Engineer: The target is a predicted MmcQ/YjbR family DNA-binding protein from an unclassified Fibrobacter, or possibly one domain of it: MGRIRKEVSAITDKFISECFETQIFKRKSANDLIGYAEQKYGDKPEYLWERFPQFAAIRKHENKKWYCLLGTVEKSKVGLKGDEIIEVANFKIVPKELPGLLKKPGYLPAYHMNKKSWATVILDGTVPLTEIKKLLDKSYTLV

The starting minibinder is: QPEDMDEDEKEFLLEMLFEELEESTSPAEREEIIREIRRIFSEDDIKDFLRKTGNKRFARYLGL

Co-folded model of the target and the binder:
């Protein structure tokens, strides 16, 4: 009986671990962006804070500076109506370009980043992936 | 490691912890968050953040 209980416990722990290995980010845009950064720069998302597991930073390997911060947030936290959880990315932006960018659909003032040099992009398909990749590339050059 | 955080990481983490502090519903929760802020950040880090962001409301939680 002890051997059977050990085997069941090990199977249960493995099953729980595999279930919790599901990706935090479910949107195609988020996962395609993550793949793009890995392919082009060799950088993977890093979950830097146990307290805030819903956020991952992509850092330039050479200097460890963030050029993309991915996260899930409630709409109300970013000034939108409702409590729906959305997926977002923060990118560093040339400050002069920021006012024009924030007029476009899918762009928001930066969530918990410097609002003069960062912007938040909603990863729901509103902003085309090709544009998001350009934002990532530009952010990479700015850090 | 806290000592290796760049300025963007410090700002994000402080913003998140202050958001938790603002949303806290009990004295015990509030005290734990304040301890976490003080454990991770020097007073100079916190003062620099408050100066740069202008977020004076959170200064009162920390007695600054």
């Amino acid at each position: 009986m002890g051997r059977i209980r050990k085997e069941v416990s090990a199977i249960t722990d493995k099953f729980i671990s595999e279930c919790f290995e599901t990706q935090i980010f479910k949107r195609k845009s988020a996962n395609d962006l993550i793949g793009y950064a890995e392919q082009k720069y060799g950088d993977k998302p890093e979950y830097l804070w146990e307290r805030f597991p819903q956020f991952a930073a992509i850092r330039k390997h050479e200097n460890k500076k963030w050029y993309c911060l991915l996260g899930t947030v409630e709409k109300s936290k970013v000034g939108l109506k409702g409590d729906e959880i959305i997926e977002v990315a923060n990118f560093k932006i040339v400050p002069k370009e920021l006012p024009g960018l924030l007029k476009k659909p899918g762009y928001l003032p930066a969530y918990h980043m410097n609002k003069k040099s960062w912007a938040t992009v909603i990863l729901d398909g509103t902003v085309p992936l090709t544009e998001i990749k350009k934002l990532l590339d530009k952010s990479y050059t700015l850090v | 490691q806290p000592e290796d955080m760049d300025e963007d990481e410090k700002e994000f983490l402080l913003e998140m912890l202050f958001e938790e502090l603002e949303e806290s519903t009990s004295p015990a929760e509030r005290e734990e968050i304040i301890r976490e802020i003080r454990r991770i950040f020097s007073e100079d880090d916190i003062k620099d953040f408050l100066r740069k962001t202008g977020n004076k409301r959170f200064a009162r939680y920390l007695g600054l």

Analyst: All structures and outcomes here are computed predictions, untested by experiment.

Engineer: The first trial puts serine in place of Asp6, a binder loop residue that grazes the target's Lys65 and Trp66. Does the variant gain or lose predicted affinity?

Analyst: Neither, so the starting design remains the baseline. Ser6 makes no lasting contact, and the position probably contributes little.

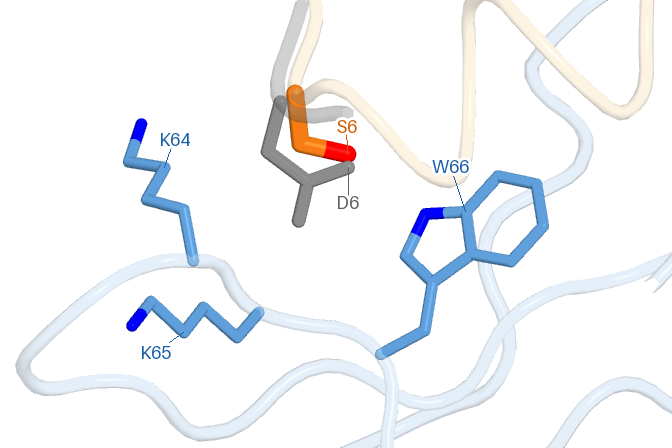
Serine (orange) in place of Asp6 (gray), with target Lys64, Lys65 and Trp66 (blue). These views use one predicted model apiece and draw its polar contacts as dashes; the text goes by what most predictions agree on, which may be fewer bonds.

Engineer: In the binder's first helix, Glu15 touches and hydrogen-bonds to target His112. Is asparagine in place of Glu15 enhancing, neutral or detrimental for modelled affinity?

Analyst: Enhancing, and it joins the baseline. Asn15 still touches His112 and now hydrogen-bonds to its backbone, which the shorter amide may be well placed to reach.

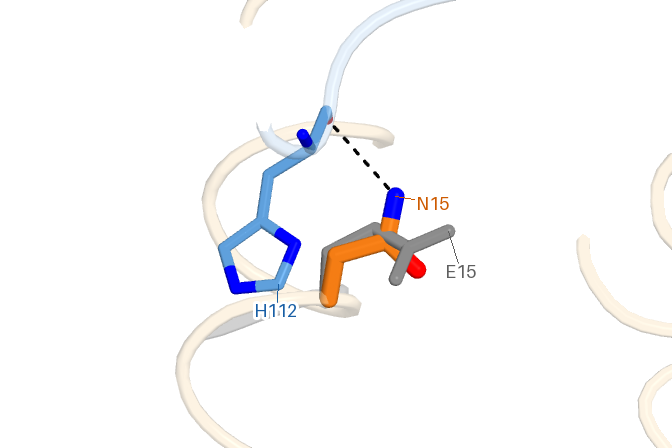
Asparagine in place of Glu15, with target His112.

Engineer: On the same helix, Phe12 sits among target Trp49, Phe55, Trp66, Leu69 and His112. What's the predicted effect of leucine in place of Phe12?

Analyst: Negative. Leu12 picks up target Met113 but loses Phe55. This largely aromatic pocket seems better filled by a ring.

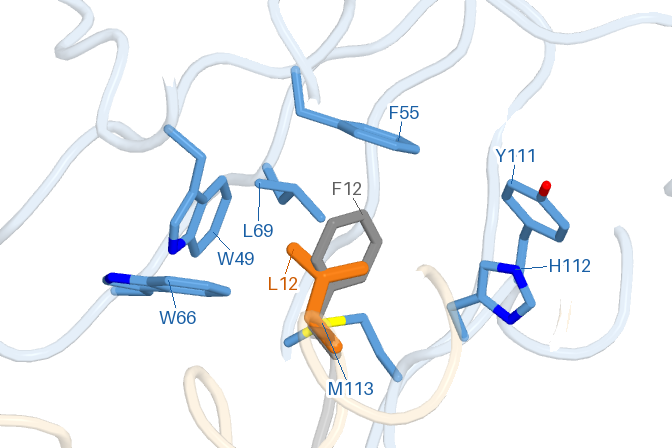
Leucine in place of Phe12, with target Trp49, Phe55, Trp66 and Met113.

Engineer: Further along, Met16 touches target Phe52, Phe55, Tyr111 and His112, while Leu17 touches Arg51 and Phe52. Is binding expected to be better with leucine in place of Met16 and tyrosine in place of Leu17?

Analyst: Yes, better, and both carry forward. Leu16 trades Tyr111 for target Trp49, and Tyr17 keeps the same partners. Branched leucine may fit the aromatic cluster more snugly, but neither replacement can take the credit alone.

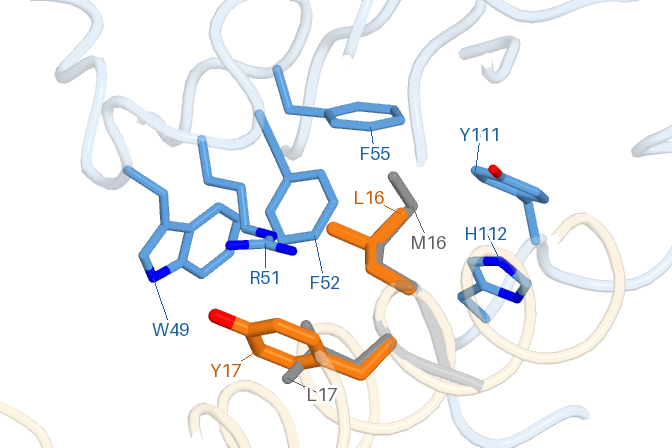
Leucine in place of Met16 and tyrosine in place of Leu17, the old binder overlaid on the new pose, with target Trp49, Arg51 and Phe52.

Engineer: What's your best estimate for histidine in place of Tyr17, which lies against target Arg51 and Phe52: does it strengthen, weaken or preserve binding?

Analyst: Preserves it, by this estimate, and the baseline keeps tyrosine. His17 retains only Phe52, suggesting that contact with Arg51 is dispensable from here.

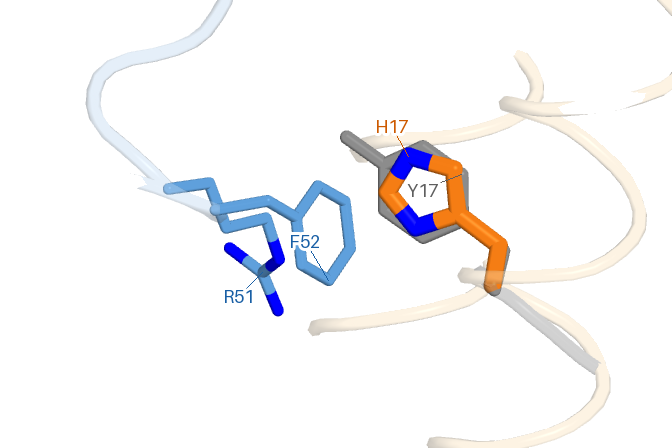
Histidine in place of Tyr17, with target Arg51 and Phe52.

Engineer: Binder Glu9, in the first helix, rests on target Trp66, and Tyr17 on Arg51 and Phe52. Is predicted affinity gained or lost with arginine in place of both Glu9 and Tyr17?

Analyst: Lost, by a wide margin, and the binder shifts. Arg9 forms a salt bridge with target Glu46 but lies near target Arg59, while Arg17 approaches Arg51. Charge repulsion at either site could be responsible.

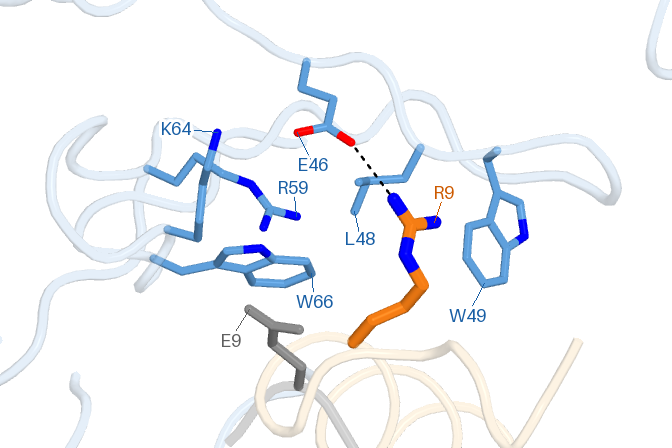
Arginine in place of Glu9, with target Glu46, Arg59 and Trp66.

Engineer: In the same helix, Glu19 pairs with target Lys77 and hydrogen-bonds to Tyr111 and His112. Its neighbour Glu20 pairs with target Lys6 and Arg51 and touches Phe52. How would you classify alanine in place of Glu19 with leucine in place of Glu20?

Analyst: Strongly detrimental to predicted affinity. Ala19 has no stable partner, and Leu20 touches Arg51 and Phe52 without salt bridges. Removing so much polar bonding is the likely cost, though each replacement's share is unclear.

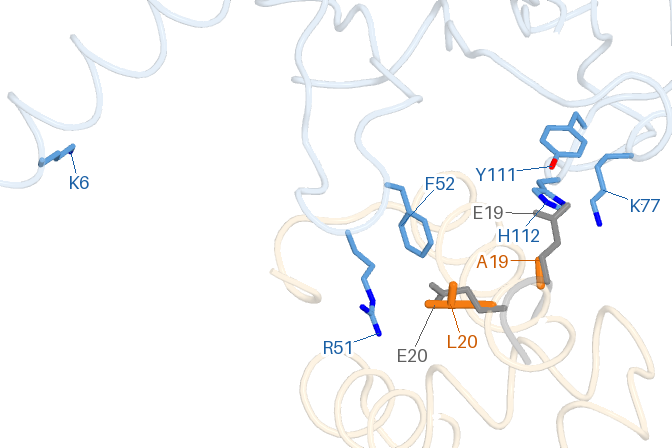
Alanine in place of Glu19 and leucine in place of Glu20, with target Arg51, Lys77 and His112.

Engineer: What's the computed effect of aspartate in place of Glu19, the partner of target Lys77, Tyr111 and His112?

Analyst: Neutral, so glutamate stays. The shorter acid keeps only the hydrogen bond to His112, which may be the interaction that matters most here.

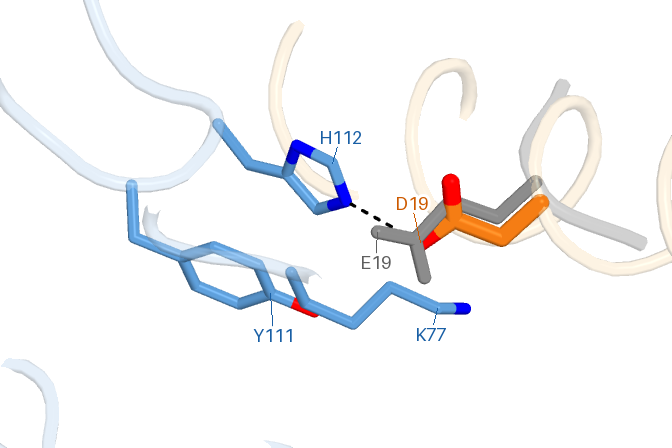
Aspartate in place of Glu19, with target Lys77, Tyr111 and His112.

Engineer: Binder Glu20 has salt bridges to target Lys6 and Arg51, and Glu36, in the binder's second helix, just brushes Arg51. Is modelled binding better with glutamine in place of Glu20 and leucine in place of Glu36?

Analyst: No, worse. Gln20 hydrogen-bonds to Arg51 and Leu36 leans on it, but position 20's salt bridges disappear, as does the one from binder Glu32 to Arg51. Losing negative charge around that arginine plausibly hurts.

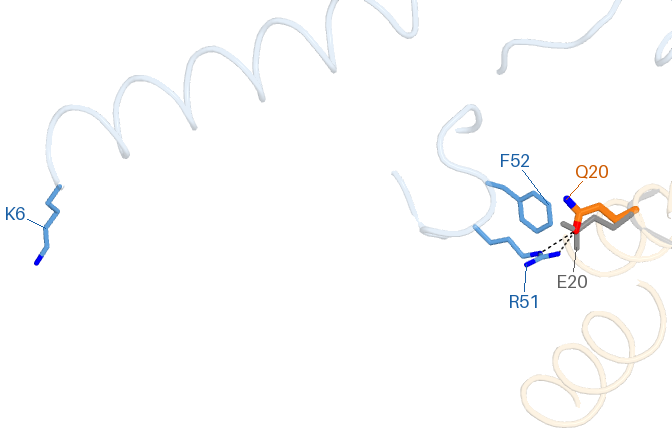
Glutamine in place of Glu20, with target Lys6, Arg51 and Phe52.

Engineer: Binder Tyr17 and Glu20 both contact target Arg51 and Phe52. What do you estimate proline in place of Tyr17 with alanine in place of Glu20 does to binding?

Analyst: Preserves it, by this estimate, leaving the baseline alone. The binder repositions, with Pro17 on target Trp49 and both new residues on Phe52. Proline usually strains a helix, and salt bridges are lost, but new contacts may compensate, including a hydrogen bond from binder Glu9 to the backbone of target Trp66.

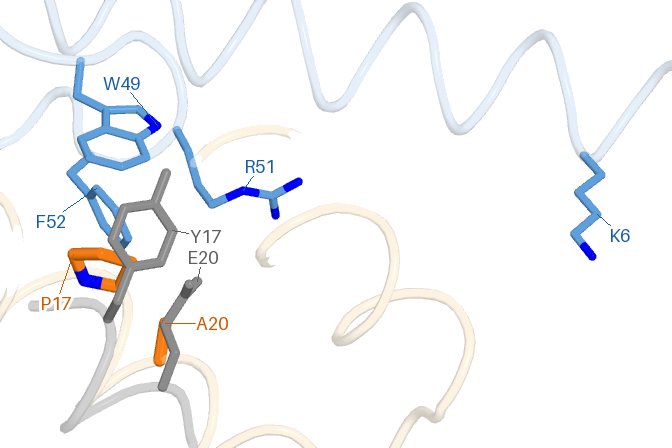
Proline in place of Tyr17 and alanine in place of Glu20, with target Trp49, Arg51 and Phe52.

Engineer: Glu23 in the binder's first helix pairs with target Lys77, and Glu29 in its second with target Lys6. Does predicted affinity rise or fall with aspartate in place of Glu23 and glutamine in place of Glu29?

Analyst: Neither, and the baseline stands. Asp23 keeps the Lys77 salt bridge, while Gln29 has no steady partner. Pairing with Lys6 appears to matter little.

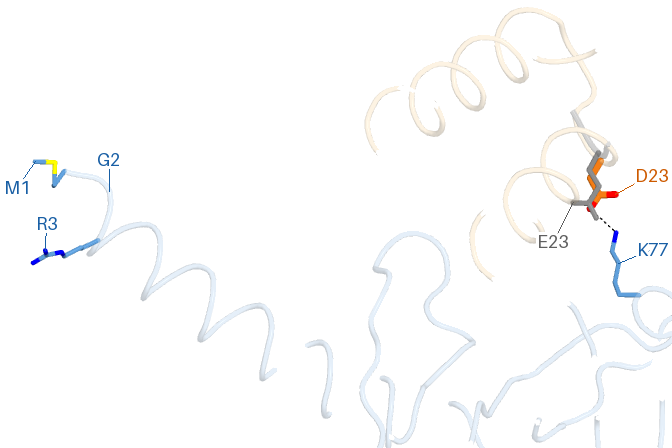
Aspartate in place of Glu23, with target Met1, Gly2, Arg3 and Lys77.

Engineer: Early in the binder's first helix, Asp8 touches target Met113 and Trp118. How would you classify threonine in place of Asp8, together with aspartate in place of Glu23, which pairs with target Lys77?

Analyst: Enhancing for computed affinity, and both enter the baseline. Thr8 adds target Trp66 to the old contacts, and Asp23 holds Lys77. Threonine's methyl group may suit this nonpolar patch, although no trial tests it alone.

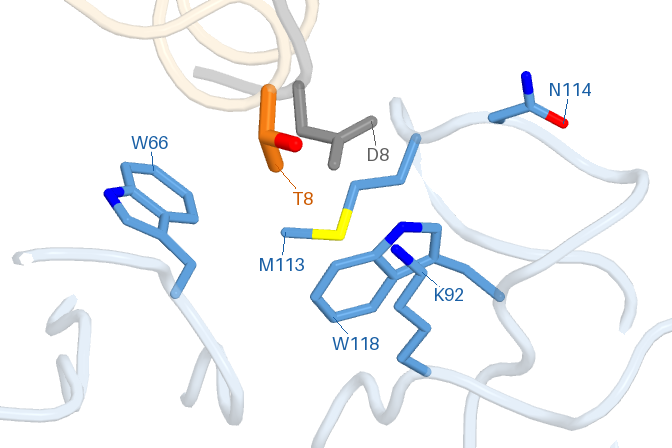
Threonine in place of Asp8, with target Trp66, Met113 and Trp118.

Engineer: Binder Leu13 and Leu16 both meet target Trp49 and Phe52, and Leu16 also reaches Phe55 and His112. Briefly, what's the predicted effect of isoleucine in place of Leu13 and phenylalanine in place of Leu16?

Analyst: Strongly negative. Ile13 keeps its partners, but Phe16 loses Trp49, and binder Phe12 loses target Tyr111. The bulky ring may disturb the fit, and isoleucine, less comfortable in helices, could contribute.

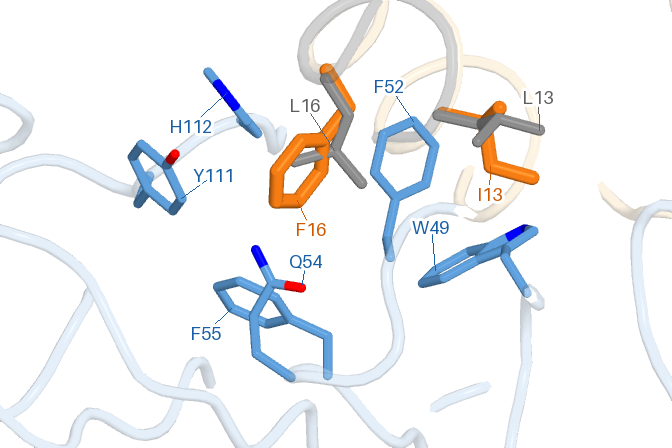
Isoleucine in place of Leu13 and phenylalanine in place of Leu16, with target Trp49, Phe52 and Phe55.

Engineer: Glu3, in a binder loop, has no regular contact, while Tyr17 lies on target Arg51 and Phe52. Is binding expected to improve with arginine in place of Glu3 and methionine in place of Tyr17?

Analyst: No, it's about the same, so neither is kept. Arg3 only skims target Leu48 and Trp49. Met17 keeps tyrosine's partners, suggesting that a ring is unnecessary there.

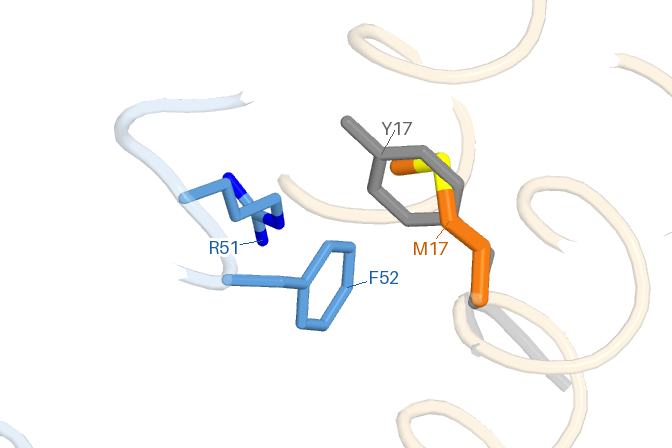
Methionine in place of Tyr17, with target Arg51 and Phe52.

Engineer: In the binder's first helix, Glu11 grazes target His112, Met113 and Asn114, while Glu19 touches Lys77 and hydrogen-bonds to Tyr111 and His112. What's your estimate for arginine in place of Glu11 with aspartate in place of Glu19?

Analyst: Binding is preserved, by this estimate, and the baseline is unchanged. Arg11 settles against Met113 and Asn114 without evident benefit. Asp19 again keeps just the His112 hydrogen bond, which seems sufficient.

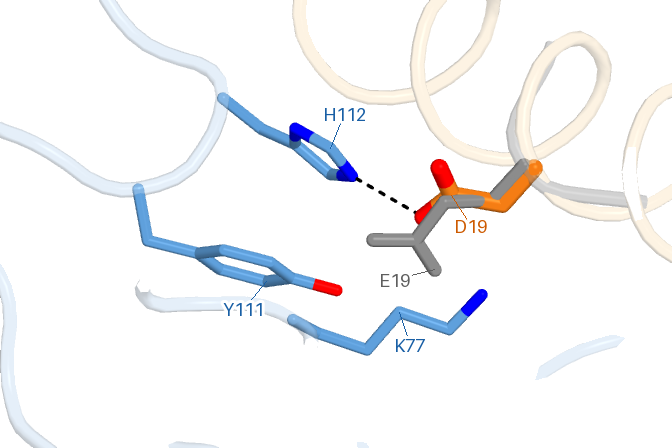
Aspartate in place of Glu19, with target Lys77, Tyr111 and His112.

Engineer: Binder Leu16 nestles among target Trp49, Phe52, Phe55 and His112, and binder Glu36 hardly reaches Arg51. How would you classify phenylalanine in place of Leu16 with glutamine in place of Glu36?

Analyst: Strongly detrimental to modelled affinity. Gln36 makes no lasting contact, Phe16 again misses Trp49, and binder Phe12 loses target Tyr111 and Met113. Two large losses sharing Phe16 suggest crowding, though neither isolates it.

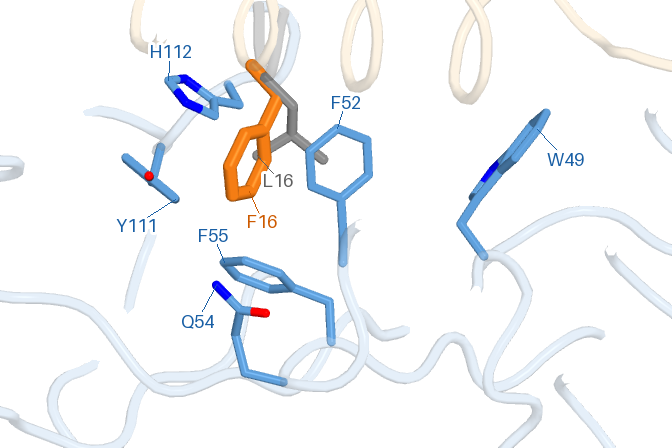
Phenylalanine in place of Leu16, with target Trp49, Phe52, Phe55 and His112.

Engineer: Binder Glu19 touches target Lys77 and hydrogen-bonds to Tyr111 and His112. Does tyrosine in place of Glu19 gain or lose predicted affinity?

Analyst: It loses predicted affinity. Tyr19 rests against His112 but makes neither hydrogen bond. Since aspartate is tolerated, the missing bond to His112 is a likely cause.

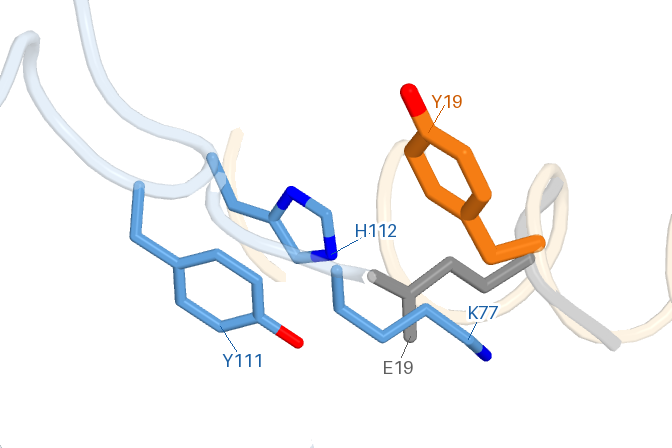
Tyrosine in place of Glu19, with target Lys77, Tyr111 and His112.

Engineer: Which design is best overall?

Analyst: The baseline carrying Thr8, Asn15, Leu16, Tyr17 and Asp23. It is predicted to be far better than the start, with a confidently modelled interface: QPEDMDETEKEFLLNLYFEELEDSTSPAEREEIIREIRRIFSEDDIKDFLRKTGNKRFARYLGL

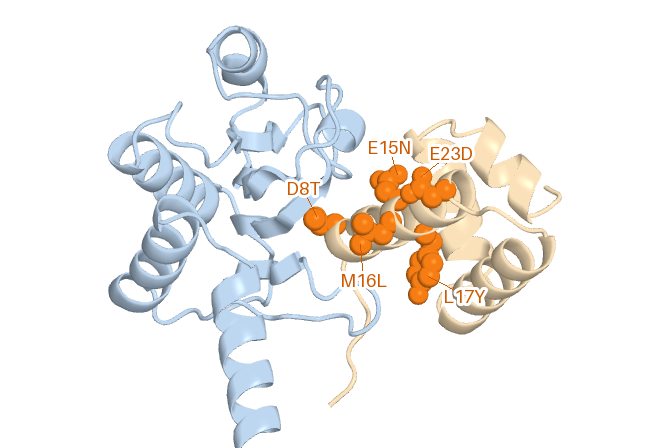
The final complex, with the target pale blue, the binder pale orange and the changed side chains as orange spheres.

Engineer: What does this target want from a binder?

Analyst: The predictions favor a helix that presents a nonpolar face to target Trp49, Phe52, Phe55 and Trp66, with an aromatic ring at binder position 12, leucines at 13 and 16, and probably threonine at 8. Beside that face, they favor hydrogen bonds to target His112 from asparagine at 15 and either acid at 19. The best design also sets acids at 20 and 32 against target Arg51, and one at 23 against target Lys77. Binder position 17 accepts varied side chains that touch target Phe52.

They disfavor leucine at 12 and tyrosine at 19. Judging only from paired replacements, they also argue against phenylalanine at 16, arginines at 9 and 17, and removing the acid at 20 together with that at 19 or 36.